# Mutating a minibinder against a TetR/AcrR family regulator

The target was a TetR/AcrR family transcriptional regulator from Kordiimonadaceae.

Target sequence: MAQKNYSPKASEILDVAETHMRKGGFDAISFRDLATAVGVKSASVHYHFPAKTDLGQAVVARYRERILAALGDPTDKRTLASKLKLLFSVYTAALEQGDSVCLCAQLGAEARYLPEDVAAEVELFFSAMVGWTSDAFLQQTAPTKANKLAAHIISSLQGAMVLSVATGSNLHLKNTQNLLAEFVEAKL

Starting binder sequence: GATPESEAEYKRLFKEARKKIRGLKEDVDDDEDAAKNAKARWQKFKADIAEIQKDLDKIRAFRNKHLQ

The predicted pose of the binder on its target:
Amino acid sequence: MAQKNYSPKASEILDVAETHMRKGGFDAISFRDLATAVGVKSASVHYHFPAKTDLGQAVVARYRERILAALGDPTDKRTLASKLKLLFSVYTAALEQGDSVCLCAQLGAEARYLPEDVAAEVELFFSAMVGWTSDAFLQQTAPTKANKLAAHIISSLQGAMVLSVATGSNLHLKNTQNLLAEFVEAKL
Amino acid sequence: GATPESEAEYKRLFKEARKKIRGLKEDVDDDEDAAKNAKARWQKFKADIAEIQKDLDKIRAFRNKHLQ
């Protein structure tokens, strides 16, 4: 149960829902719009995802699983620099492809207004990202410091994404990534 | 159907699940062997995430059965 396999139709619905949520948050989900985009009746969408909350939860959980799979095992033999470069590339790709990291930046900003089910998935996503990053540091520092560095890095990347989207430029993300790389080199 | 009792139980279940999420990677006394145990620590972290996801799935089922 750690990773769900969705049918081809459910996956299509999730792909479109993710795109809509990235642009307009949880409120952007419309079963009518999803049905039209996928070429089915609304009843088919309801069959796969009975409520909007079910769909929102599934979008966020699947996104977490996809990102963690792309990042791989943080404790493997890759260098810390290589692991950070990979983490950075996830953010760069998200910005270039339409702000997909802004999915959880967007939803995080809405957290107090999200259904608790969706808010919990968003919280779990950020905990997973910080945890992955923290474990990437364990060959260089102790767990307490690794956790603090990881939280700082994720916070900085999320903030840089918000600024980059708001200004229509990748400059804030690029500059933040460069400074984070320098910070990690100086600290370790 | 939604009742005061079922809504209270739903909120209680979420409070417990979110406490588990906040407990992931809590700062405690440093482990001198963390680097040596890094793979096992990562596997436990992934397992804890999977268990929390199971909890969230059960809460969703509760909501769908009792709060619709």

Every structure and change in binding described here was predicted by a model, not measured.

## 1. A35I

A35I, in the binder's second helix, was predicted to bind far worse. The alanine had rested against target Q139 and hydrogen-bonded to it through the backbone. With isoleucine, the model could not place the binder reliably, suggesting too little room for a branched side chain.

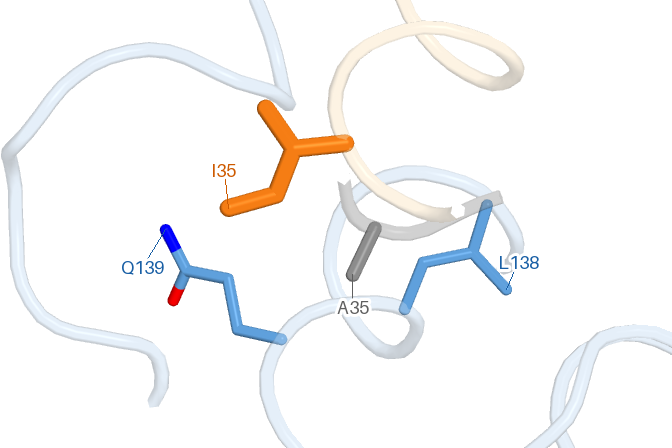
A35I beside target L138 and Q139, with the old side chain in gray, the new one in orange and target residues in blue. The close-ups each come from a single predicted structure, whose polar contacts are dashed; some don't hold up in repeat predictions, and the text doesn't count them.

## 2. R60H

The calculation strongly disfavored R60H, late in helix 2. Arginine had lain against target D54 and Q57, forming a salt bridge with D54. Histidine kept the packing and hydrogen-bonded to target D54 and D117, but the bridge was gone. Binder R63 also lost its own D54 salt bridge and its contacts with target T53 and Q57, so the cost may have come from disturbing this wider network.

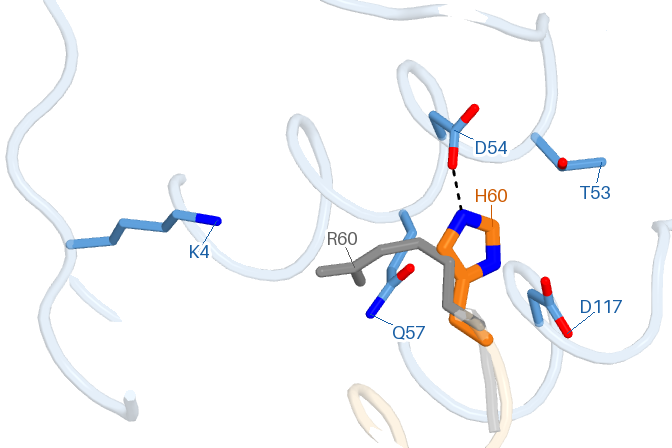
R60H among target K4, T53, D54, Q57 and D117.

## 3. A35V

A35V came out far behind the parent in the prediction. Valine is smaller than isoleucine, yet the alanine's close fit against target Q139 again gave way to an uncertain complex. Both replacements branch at the beta carbon, which could crowd the contact and also suits a helix less well.

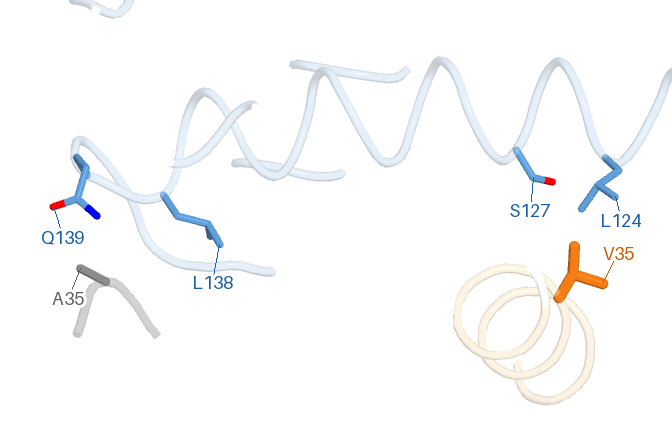
A35V superimposed on the parent's pose, with target L138 and Q139.

## 4. D31G

D31G, in the loop between the helices, left predicted binding about the same and was not kept. Aspartate had only grazed target P143, and glycine made no consistent contact. The backbone hydrogen bond from binder A35 to target Q139 also disappeared, at no evident cost.

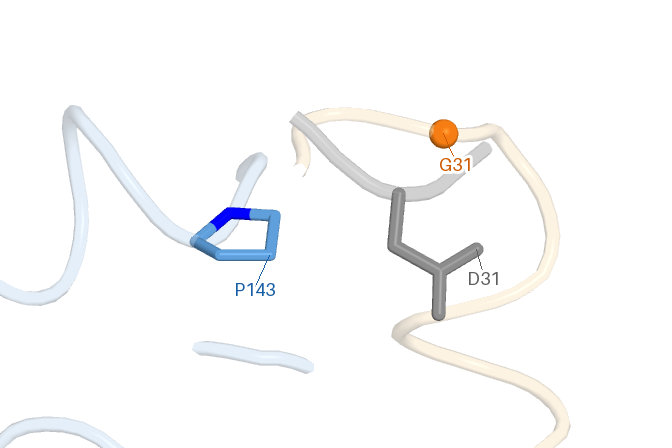
D31G next to target P143.

## 5. D31M

By the model, D31M was much less likely to bind, and no dependable pose emerged. Losing the aspartate's slight contact with target P143 did not explain this, since glycine had been tolerated. A long hydrophobic side chain may have altered the loop's conformation.

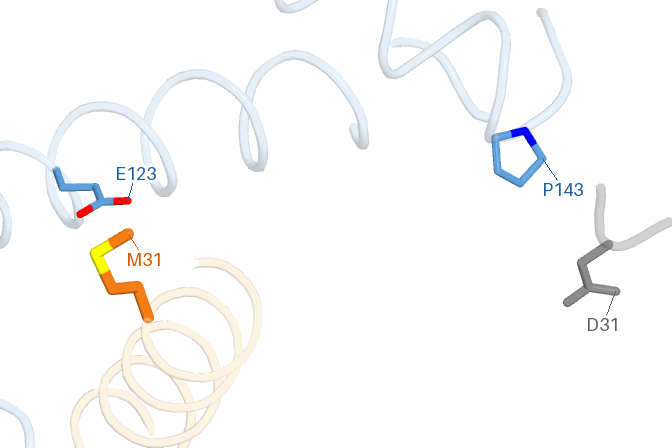
D31M overlaid on the parent's pose, with target E123 and P143.

## 6. F45K

F45K, midway along helix 2, was computed to be highly unfavorable. The phenyl ring had covered target A128 and G131, small residues that leave space for a broad nonpolar group. The lysine variant had no convincing placement, plausibly because it put a charge on that patch.

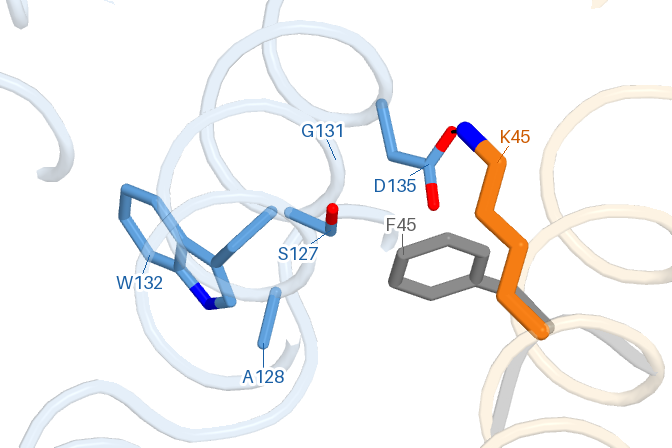
F45K facing target S127, A128, G131, W132 and D135.

## 7. R22Q

R22Q, in helix 1, was predicted to bind better and became the parent. Arginine had formed a salt bridge with target E123, whereas glutamine only brushed it. The bridge between binder K39 and target D73 was lost too. These contacts did not explain the gain, though they showed that a modelled salt bridge can be expendable.

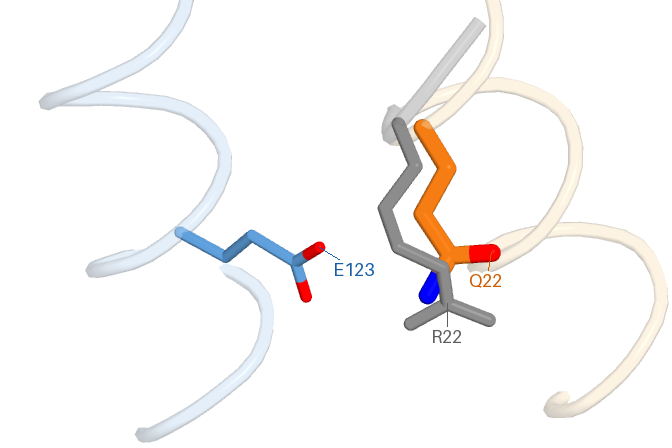
R22Q beside target E123.

## 8. W42Y

The prediction put W42Y, in helix 2, far behind the new parent. Tryptophan had nestled against target P74, W132 and D135, and with tyrosine the binder's position became uncertain. An aromatic ring alone was apparently insufficient, and the larger indole may have been needed to span these residues.

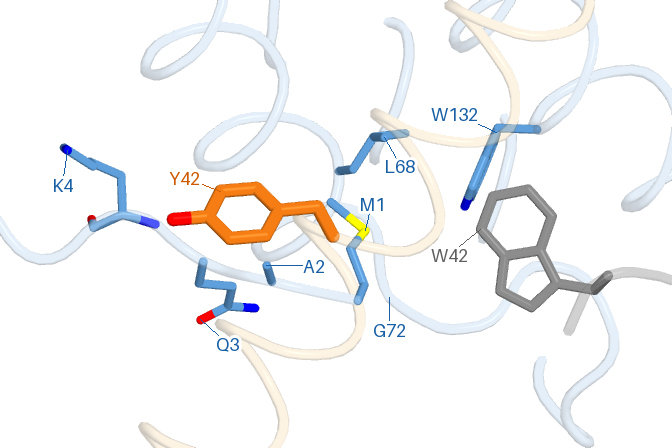
W42Y laid onto the parent's pose, with target residues including L68, G72 and W132.

## 9. F14V

F14V, in helix 1, came out level in the prediction, so the parent stayed. Phenylalanine had touched target E116, D117 and A120, while valine reached only E116, and binder V28 left target P143. New hydrogen bonds from binder Y10 to the target D117 backbone and from binder Q22 to target E123 may have compensated, along with binder K39's restored bridge to target D73.

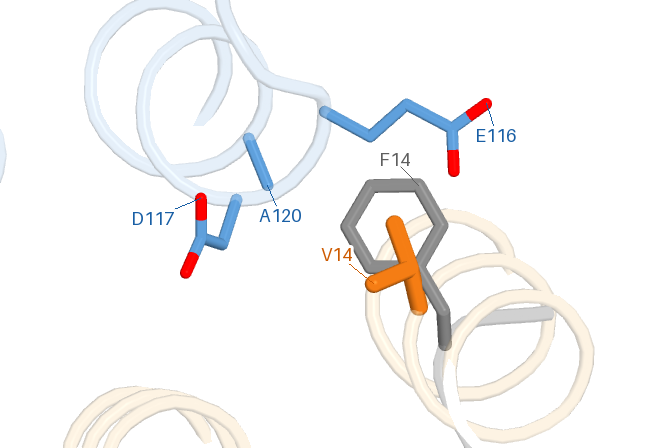
F14V opposite target E116, D117 and A120.

## 10. D30Y

The loop mutation D30Y was heavily disfavored by the calculation. Aspartate had sat against target A142 and hydrogen-bonded to both the backbone and side chain of target T144. Tyrosine yielded no reliable complex, probably because its bulky ring could not reproduce that compact polar anchor.

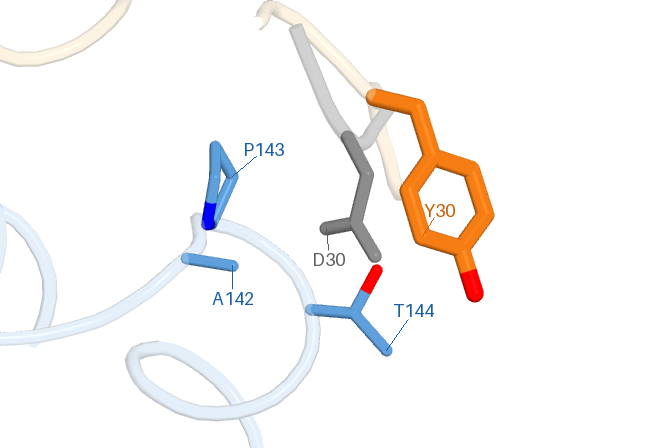
D30Y near target A142, P143 and T144.

## 11. A38L

With A38L in helix 2, the binder was predicted to bind much worse. Leucine retained alanine's contacts with target T75 and L138 and added Q139. However, binder A35 lost its hold on Q139, and binder R63 left target T53. The larger side chain seemingly displaced its neighbor, and new contacts from binder K39 and R41 to target D73 and L138, respectively, did not make up for it.

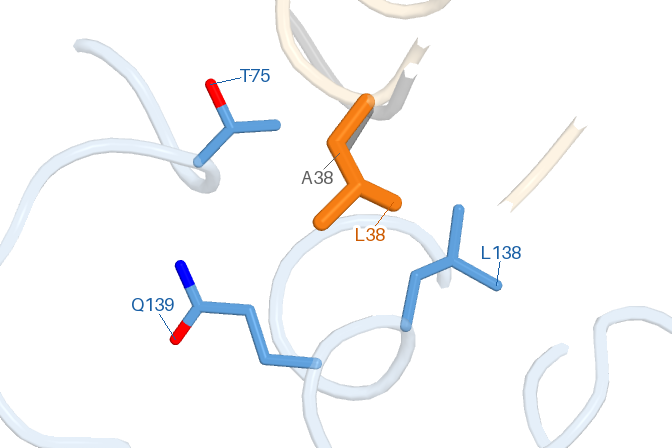
A38L against target T75, L138 and Q139.

## 12. K25N

K25N, at the end of helix 1, came out far ahead in the prediction and was carried forward. Although lysine had bridged to target D135 in the starting design, in the parent it merely skimmed target N147. Asparagine hydrogen-bonded to the backbone and side chain of target S127, packed against S127 and V130, and made a backbone hydrogen bond to N147. Its short amide, both a donor and an acceptor, appeared well matched to this site.

Binder L24 also settled onto target S127 and binder K39 regained target D73, although binder R60 now approached the like charge of target K4.

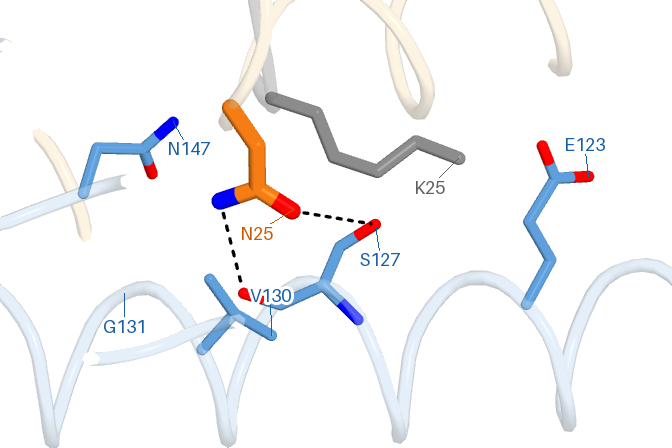
K25N amid target E123, S127, V130, G131 and N147.

## 13. F14M

The calculation favored F14M, and this variant became the parent. Methionine kept the contacts with target E116 and D117 but gave up A120. Nearby, binder R18 gained packing against target A119 and A120, as did binder Y10 against target D117. A flexible chain with more reach than valine may have let these neighbors fit more closely.

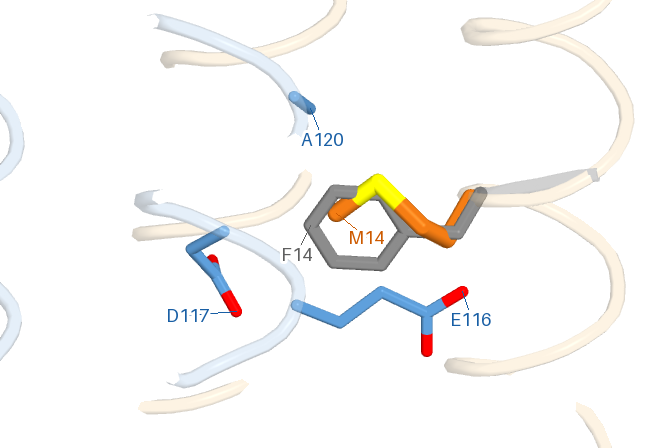
F14M alongside target E116, D117 and A120.

## 14. R60L

R60L made no appreciable difference to predicted binding and was not retained. In this parent, arginine packed against target D54 and Q57 without a salt bridge and lay near the positive target K4. Leucine preserved that packing and added target D117. Binder D57 gained a hydrogen bond to target Q57, while binder R63 lost its own, along with its packing against D117. Unlike in the histidine variant, R63 kept its bridge to target D54, which may explain the tolerance.

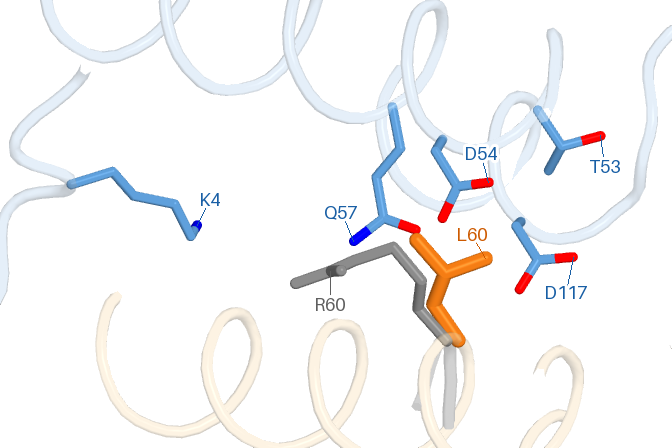
R60L with target K4, T53, D54, Q57 and D117.

## 15. N25K

Restoring lysine with N25K made binding far less likely, by the model, so asparagine stayed. The contacts with target S127, V130 and N147 vanished, and lysine found no stable partner. Binder R18 also left target A119, while binder D30 picked up target A142. The reversal supported the idea that asparagine's local fit mattered.

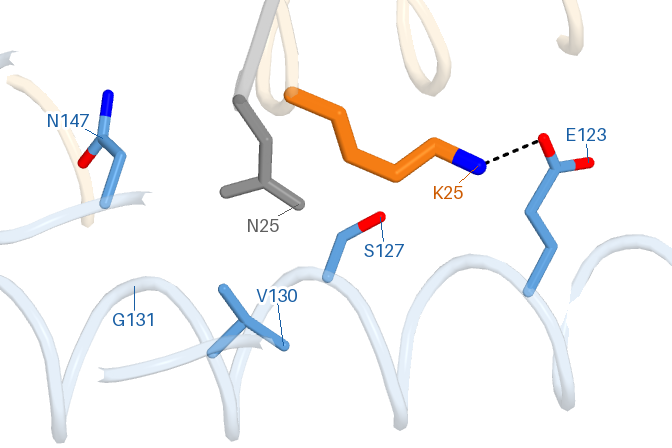
N25K near target E123, S127, V130, G131 and N147.

## The final design and what the target wants

The best design was R22Q+K25N+F14M, predicted to bind far better than the start, with a confidently modelled interface.

Final binder sequence: GATPESEAEYKRLMKEARKKIQGLNEDVDDDEDAAKNAKARWQKFKADIAEIQKDLDKIRAFRNKHLQ

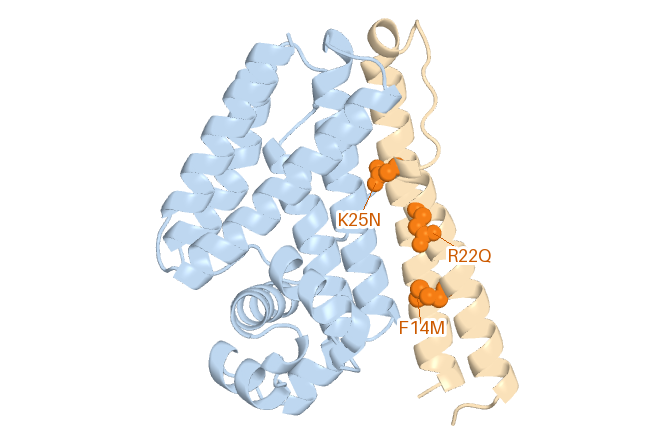
The final complex, with the target in pale blue, the binder in pale orange and the side chains of M14, Q22 and N25 as orange spheres.

The predictions favored large aromatics at the center: binder W42 against target P74, W132 and D135, and binder F45 over target A128 and G131. Binder I21, I49 and I52 surrounded target L124, though they were never varied. Near target L138 and Q139, small alanines were preferred at binder positions 35 and 38.

Short polar side chains were favored as anchors, with binder N25 on target S127 and binder D30 on target T144. Along helix 1, the model preferred flexible methionine at 14 and neutral glutamine at 22. Binder position 60 accepted arginine or leucine, with binder R63 bridging to target D54 and D117.

The calculations argued against enlarging binder A35 or A38, shrinking W42 to tyrosine, placing lysine at 25 or 45, adding bulk at loop positions 30 or 31, and putting histidine at 60.